Scientist: The target is a tail assembly chaperone from the Terrabacteria group, possibly one domain of it: MNKLTFDTGLKTYTINEACEVRFNPTDSTFVRRLYEAFDALEKKQDTYREEVEKLSEPEKILAFADARDAEMRGVIDGLLGDSVCSSLFGNMNVYALADGLPAWCNLMLAIFAEVDASMSKEQKLTNPRIKKYMEKYKR

The starting minibinder is: DFVEDFKALIEEIIEDFKENGLGFSPELYEEIRRQWREAREEYREKNGAPTLKDIFLLWDLFIYLIASILKLMLR

Co-folded model of the target and the binder:
């Protein structure tokens, strides 16, 4: 049996020593999937606002918070892999604050830093002269 | 108003990312957190503790922040 191998550029990341996720940080389809998921959440903001305005009972307020947590966990796990949120956050609501931002935001910013760093590195190694010429003729 | 104050902060963060070419550095992460903490403390000093409903409205703004950053990354 003959075998073929090649490098896909997929990298494995260990997050907080709690789980592993795999993605190619230069893969534009990955970034598009991230955007589409959060764009869909952003478009629900009017619905969330209307639901919040109707809340007056403590148990309904807590249920709303639980529903928002479950939705965000579903988005993140759908993007990064099953059980990512349970491994990283346990039973904590992912909107709980860590250092001023929701914990899920801290996760996304860490991923963005890796994507941005990898994209910048590839552009410098691949097309340094094209960037220079494009800036020279920019009007 | 509470939501509009934090929206203005998000727009400032977005402009900083544009100026740095999306340079996601530890310094920018710490600046985002610092600015956000300062805005929350200023709000609390002026208006008292936010209600639970106010906190849920802030949750929407964090989604807006992340979605806005992703829009820049696709350009």
């Amino acid at each position: 049996m003959n075998k073929l191998t090649f490098d896909t550029g997929l990298k494995t990341y260990t997050i907080n020593e709690a789980c592993e996720v795999r993605f190619n940080p230069t893969d534009s389809t990955f970034v598009r999937r991230l955007y589409e998921a959060f764009d869909a959440l952003e478009k629900k903001q009017d619905t969330y606002r209307e639901e919040v305005e109707k809340l007056s009972e403590p148990e309904k307020i807590l249920a709303f918070a639980d529903a928002r947590d479950a939705e965000m966990r579903g988005v993140i796990d759908g993007l990064l892999g099953d059980s990512v949120c349970s491994s990283l956050f346990g039973n904590m609501n992912v909107y709980a604050l860590a250092d001023g931002l929701p914990a899920w935001c801290n996760l996304m910013l860490a991923i963005f830093a890796e994507v941005d760093a990898s994209m910048s590195k590839e552009q410098k190694l691949t097309n340094p002269r094209i960037k220079k010429y494009m800036e020279k003729y920019k009007r | 108003d509470f939501v509009e104050d934090f929206k203005a902060l998000i727009e400032e963060i977005i402009e900083d990312f544009k100026e740095n070419g999306l340079g996601f550095s530890p310094e920018l992460y710490e600046e985002i957190r610092r600015q956000w903490r300062e805005a929350r403390e200023e709000y609390r000093e002026k208006n008292g503790a936010p209600t639970l409903k106010d906190i849920f409205l802030l949750w929407d703004l964090f989604i807006y922040l992340i979605a806005s950053i992703l829009k820049l990354m696709l350009r």

Where does it sit?

Colleague: Its third helix lies along a largely hydrophobic target surface including Phe38, Trp104 and Phe112, while its second meets the target loop around Asp99. All structures and binding effects here are computed estimates, still needing experimental confirmation.

Scientist: I'll name binder residues first, then their target partners. Take p.Gly23Ser, p.Arg37Val, p.Trp59Thr and p.Ile69Phe. Loop residue Gly23 grazes Asp116, and helix 2's Arg37 salt-bridges Asp99. In helix 3, Trp59 contacts Ala65, Arg68 and Tyr95, and Ile69 contacts Phe112. Do these hurt or help?

Colleague: They hurt predicted binding badly, so the start remains the running best. The binder shifts, Val37 has no steady partner, and Thr59 makes only glancing contact. Losing a salt bridge and a broad ring may both matter.

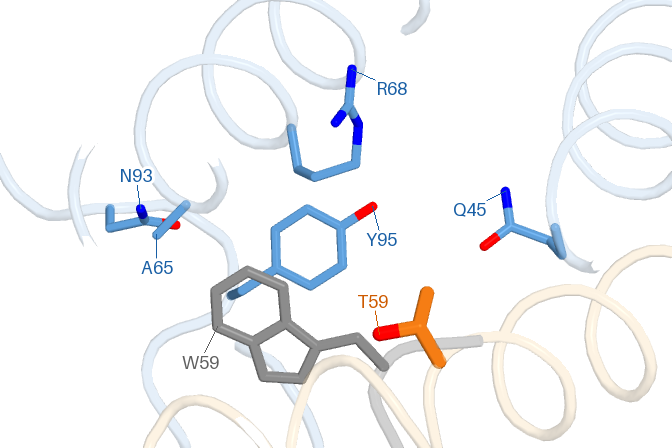
Binder p.Trp59Thr near target Ala65, Arg68 and Tyr95, with the old side chain gray, the new orange and target residues blue. These views use one predicted model apiece and draw its polar contacts as dashes; the text counts only contacts that most of the models share.

Scientist: In helix 2, Trp36 rests on Gly100 and Leu101, and Arg40 brushes Leu97 and Gly100. Is the p.Trp36Phe, p.Arg40Phe mutant a poorer binder?

Colleague: No, it is predicted to be far better and becomes the running best. Phe36 keeps both partners, and Phe40 settles against Leu97. Nonpolar rings plausibly suit this loop's leucines, though neither mutation is isolated.

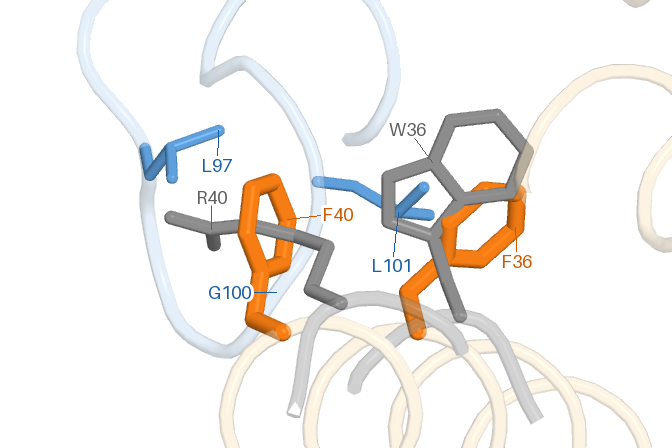
Binder p.Trp36Phe and p.Arg40Phe beside target Leu97, Gly100 and Leu101.

Scientist: Imagine adding p.Tyr29Phe, p.Ile32Val, p.Asp60Ile and p.Ala67Gln. In helix 2, Tyr29 packs and hydrogen-bonds with Leu109 and Ala113, and Ile32 grazes Leu101. In helix 3, Asp60 contacts Gln45 and Tyr48 and salt-bridges Arg68, while Ala67 touches Phe38. How would affinity compare?

Colleague: Predicted affinity is higher, and all four carry forward. Phe29 adds Phe112, Ile60 trades the salt bridge for packing against Arg49, and Gln67 also reaches Tyr35, Asp39 and Glu42. The wider packing may outweigh the lost polar bonds.

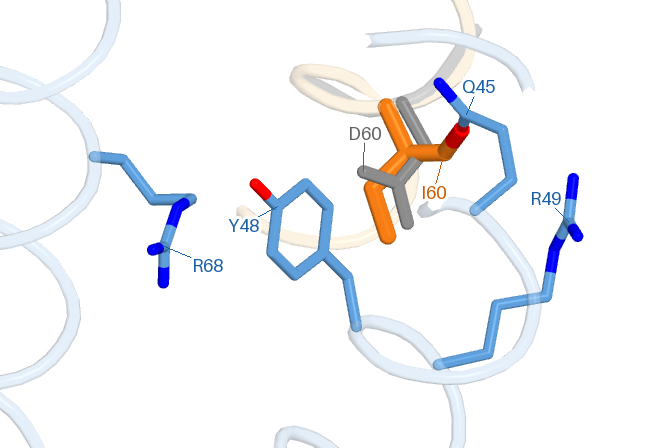
Binder p.Asp60Ile among target Gln45, Tyr48, Arg49 and Arg68.

Scientist: In helix 3, Leu65 skims Leu101, and Leu70 sits against Leu34, Phe38 and Phe112. Does p.Leu65Met with p.Leu70Phe gain or lose affinity?

Colleague: It loses a great deal in the prediction. Met65 packs against Leu101, while Phe70 picks up Val31 and Tyr35 but leaves Phe38. The ring may be too bulky to seat as leucine does.

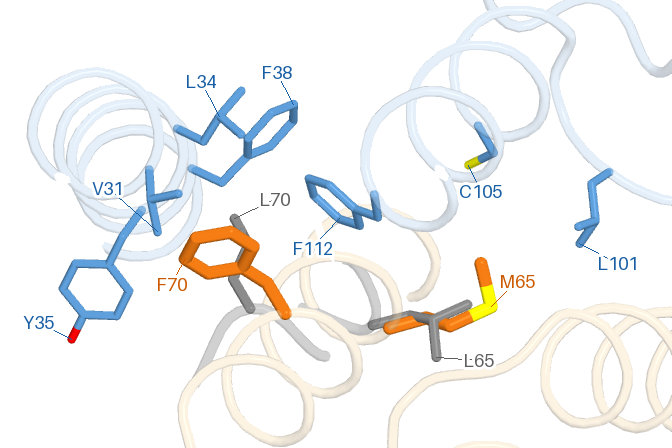
Binder p.Leu70Phe and p.Leu65Met with target Val31, Leu34, Tyr35, Phe38, Leu101 and Phe112.

Scientist: I'm considering ordering p.Tyr64Glu with p.Lys71Arg, both in helix 3. Tyr64 grazes Glu42; Lys71 salt-bridges it and touches Tyr35. Better or worse?

Colleague: About the same, as modelled, so neither is kept. Glu64 stays peripheral, and Arg71 leaves Tyr35 but preserves the salt bridge, as its positive charge allows.

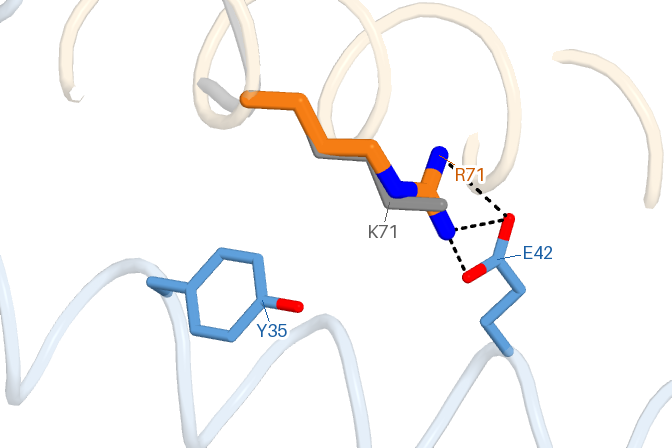
Binder p.Lys71Arg beside target Tyr35 and Glu42.

Scientist: Next come p.Phe24Val, p.Arg37Asn, p.Lys53Glu and p.Gln67His. Loop residue Phe24 packs on Asp116, with a backbone hydrogen bond. Helix 3's Lys53 contacts Val52, Leu55 and the backbone of target Glu53. Arg37 and Gln67 hold the partners already described. Harmful or helpful?

Colleague: Harmful, the prediction suggests. His67 hydrogen-bonds to Asp39 but leaves Phe38, Asn37 loses the salt bridge, and the binder's new Glu53 approaches the target's Glu53. Poorer charge matching could contribute.

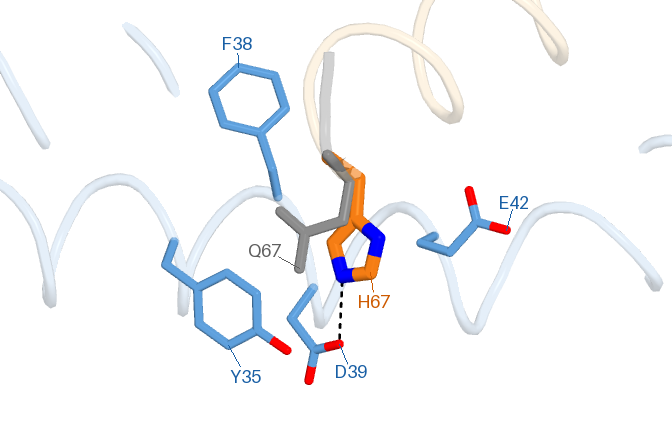
Binder p.Gln67His among target Tyr35, Phe38, Asp39 and Glu42.

Scientist: Phe29 covers Leu109, Phe112 and Ala113, while helix 3's Ile63 meets Leu41, Met72 and Trp104. Does p.Phe29Gln with p.Ile63Val hurt or help?

Colleague: It hurts modelled binding. Gln29 retains only Leu109, and Val63 exchanges Met72 for Glu42 and Gln45. Polar glutamine probably covers its hydrophobic patch poorly.

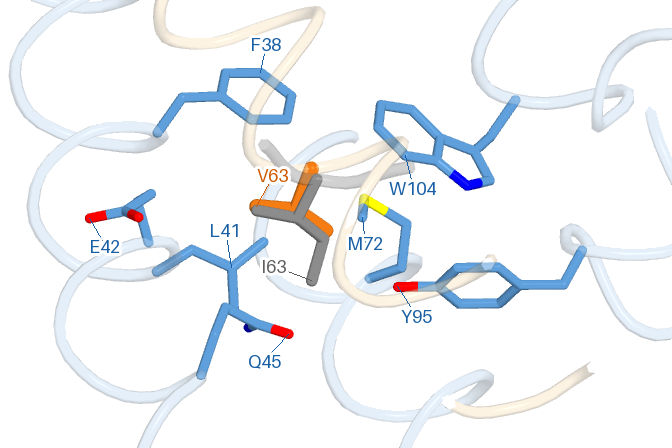
Binder p.Ile63Val near target Leu41, Glu42, Gln45, Met72 and Trp104.

Scientist: Phe36 lies on Gly100 and Leu101, and helix 3's Phe56 on Val52, Leu55, Ile61, Phe64 and Ala65. Is the p.Phe36Met, p.Phe56Leu mutant poorer than the running best?

Colleague: Yes, it is predicted to be poorer. Leu56 gives up Leu55 and Ile61, Met36 finds no steady contact, and binder Phe40 leaves Leu97. Flexible methionine may brace the target loop less well.

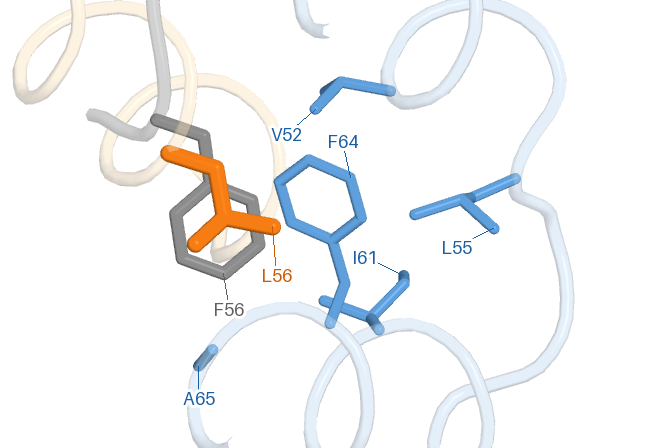
Binder p.Phe56Leu among target Val52, Leu55, Ile61, Phe64 and Ala65.

Scientist: Suppose only p.Phe24Val and p.Arg37Tyr differ, replacing the residues against Asp116 and Asp99 respectively. What happens to affinity?

Colleague: Computed affinity is lower. Val24 keeps Asp116 and adds Phe112, but Tyr37 has no stable partner. Every mutant lacking Arg37 so far fares worse, which implicates its salt bridge without isolating it.

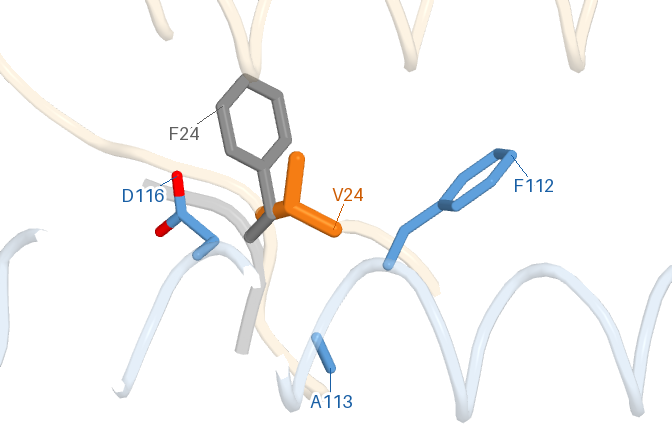
Binder p.Phe24Val near target Phe112, Ala113 and Asp116.

Scientist: With Phe24 on Asp116 and Phe40 on Leu97, does p.Phe24Lys plus p.Phe40His gain or lose affinity?

Colleague: Neither; predicted affinity holds, and the running best stays. Lys24 disengages, but binder Ser25 hydrogen-bonds to Asp116, perhaps compensating. His40 keeps a ring against Leu97 and bonds to Gly100's backbone.

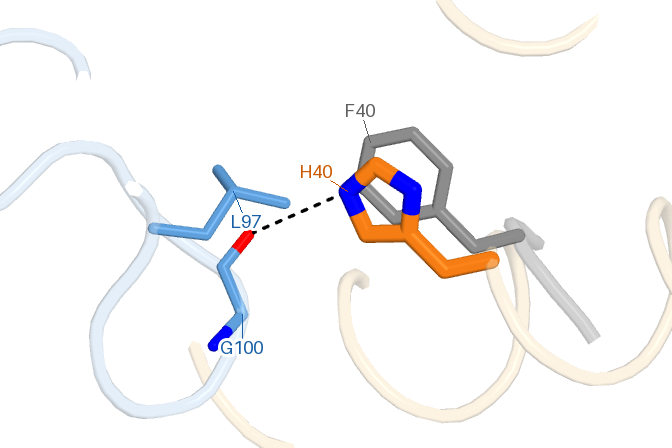
Binder p.Phe40His beside target Leu97 and Gly100.

Scientist: Should I order p.Phe56Ala with p.Ile63Val? Phe56 spans the patch around Phe64, and Ile63 the one around Trp104.

Colleague: Expect about the same binding, so neither is adopted. Ala56 retains just Val52 and Phe64, and Val63 again loses Met72. The contacts don't explain this tolerance, but it points to positions 29 and 36 in the earlier losses involving 63 and 56.

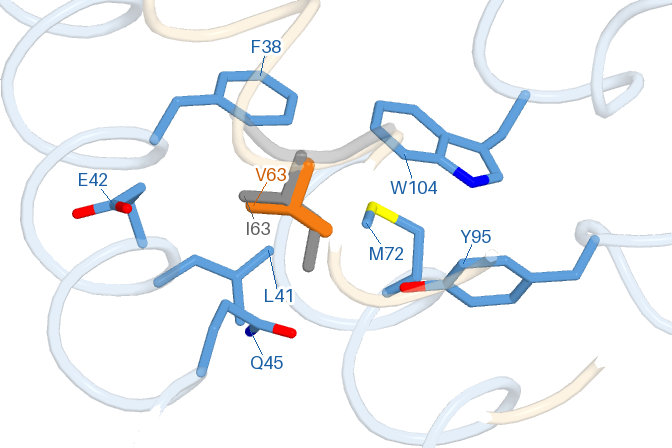
Binder p.Ile63Val with target Leu41, Gln45, Met72 and Trp104.

Scientist: Consider p.Phe24Leu, p.Arg33Leu, p.Ile63Leu and p.Gln67Asn. Helix 2's Arg33 salt-bridges Asp99, touches Leu101 and hydrogen-bonds to Asn106. Phe24, Ile63 and Gln67 sit by Asp116, Trp104 and Phe38 respectively. Harmful or helpful?

Colleague: Very harmful, by prediction. Leu33 keeps only Leu101, Asn67 keeps only Phe38, and Leu63 leaves Met72. Losing arginine's polar bonds and glutamine's reach could both be costly.

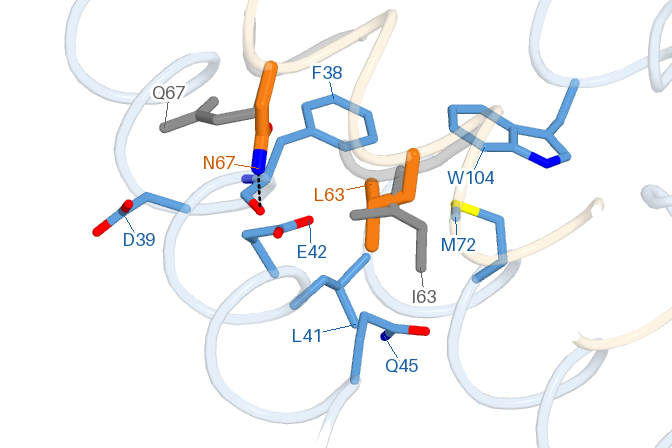
Binder p.Ile63Leu and p.Gln67Asn near target Phe38, Asp39, Leu41, Glu42 and Trp104.

Scientist: Gly23 skims Asp116, and helix 3's Ile66 nestles among Phe38, Trp104, Cys105, Leu109 and Phe112. Does p.Gly23Ser with p.Ile66Met hurt or help?

Colleague: Neither, as computed, and both are left out. Ser23 reaches Ile130, while Met66 keeps isoleucine's partners and adds Met108. Either hydrophobic side chain seems to fill this pocket.

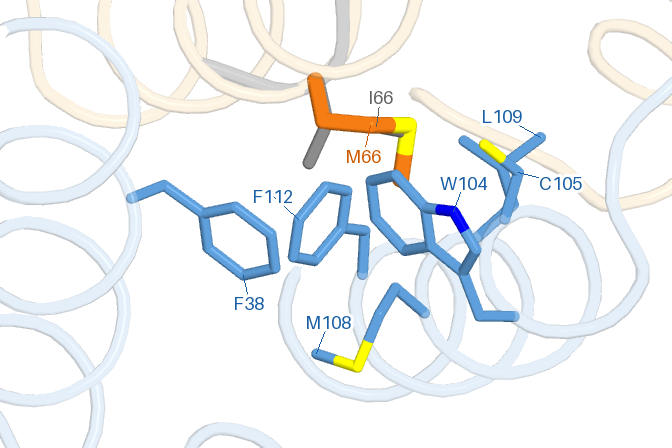
Binder p.Ile66Met among target Phe38, Trp104, Cys105, Met108, Leu109 and Phe112.

Scientist: Helix 1's Asn20 grazes Arg129, and Phe56 occupies the patch around Ile61. Is the p.Asn20Tyr, p.Phe56Tyr mutant poorer?

Colleague: No, it is predicted to be equivalent, leaving the running best in place. Tyr20 makes no lasting contact. Tyr56 preserves the packing and hydrogen-bonds to Ile61's backbone, to no evident benefit.

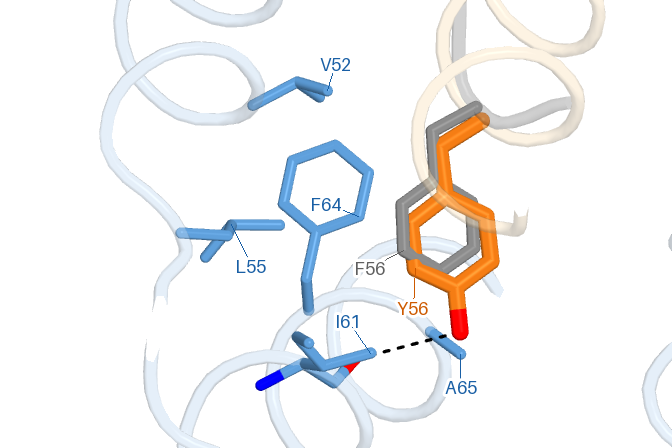
Binder p.Phe56Tyr among target Val52, Leu55, Ile61, Phe64 and Ala65.

Scientist: Picture p.Asn20Ser, p.Phe29Met, p.Ile60Arg and p.Leu74Val. Asn20 is near Arg129, and Phe29 covers Leu109, Phe112 and Ala113. Ile60 contacts Gln45, Tyr48 and Arg49, and helix 3's Leu74 meets Val31 and Tyr35. How does affinity compare?

Colleague: It is predicted to be much lower. Arg60 salt-bridges Glu42 and Asp46, but leaves Tyr48 and nears positively charged Arg49. Met29 retains only Leu109, and Val74 scarcely reaches its partners. Lost packing and repulsion probably outweigh the new bridges.

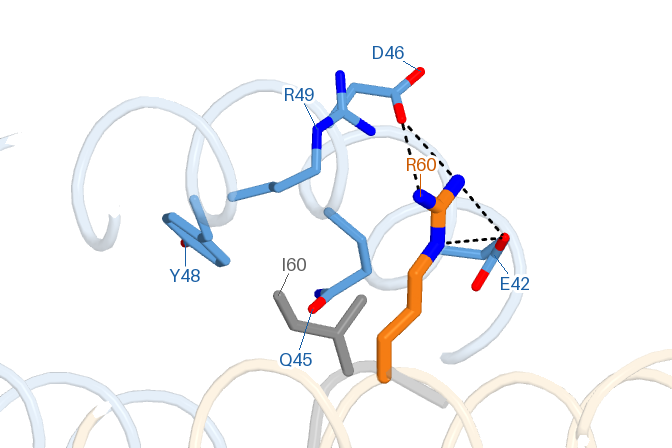
Binder p.Ile60Arg among target Glu42, Gln45, Asp46, Tyr48 and Arg49.

Scientist: Helix 2's Pro26 touches Ala113, and Lys53 contacts Val52, Leu55 and target Glu53's backbone. Does p.Pro26Asn with p.Lys53Arg gain or lose affinity?

Colleague: Modelled affinity is essentially unchanged, so neither is kept. Asn26 only brushes Ala113, and Arg53 retains just Val52, suggesting the lost contacts contribute little.

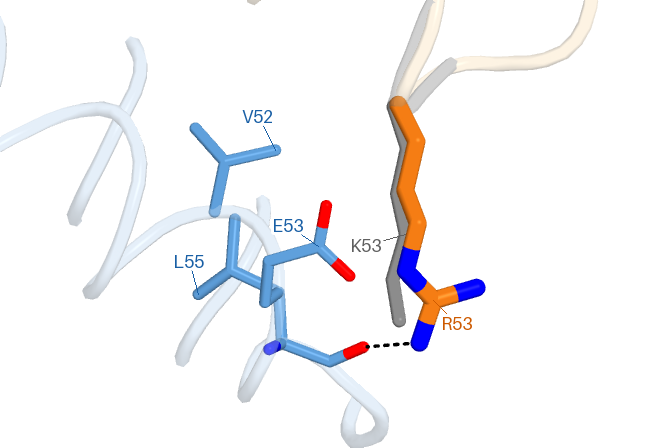
Binder p.Lys53Arg near target Val52, Glu53 and Leu55.

Scientist: Which design comes out best overall?

Colleague: The one combining p.Tyr29Phe, p.Ile32Val, p.Trp36Phe, p.Arg40Phe, p.Asp60Ile and p.Ala67Gln, predicted to bind far better than the start: DFVEDFKALIEEIIEDFKENGLGFSPELFEEVRRQFREAFEEYREKNGAPTLKDIFLLWILFIYLIQSILKLMLR

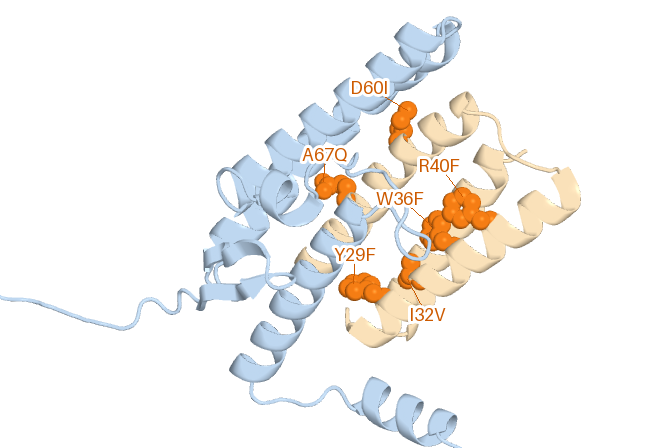
The final complex, with the target pale blue, the binder pale orange and side chains differing from the start as orange spheres.

Scientist: So what does this target want?

Colleague: The predictions favor a hydrophobic face on binder helix 3: Trp59, Ile60, isoleucine or valine at 63, isoleucine or methionine at 66, Leu70 and Leu74, with Gln67 reaching the polar rim. On helix 2, they favor phenylalanine at 29 and 36, a ring at 40, and arginines at 33 and 37 facing target Asp99. Binder positions 24 and 56 appear more forgiving.

Since the mutations come in groups, the cautions are inferences. The predictions argue against removing either arginine or the rings at 29, 36 and 59, enlarging Leu70, and placing like charges beside target Arg49 or Glu53.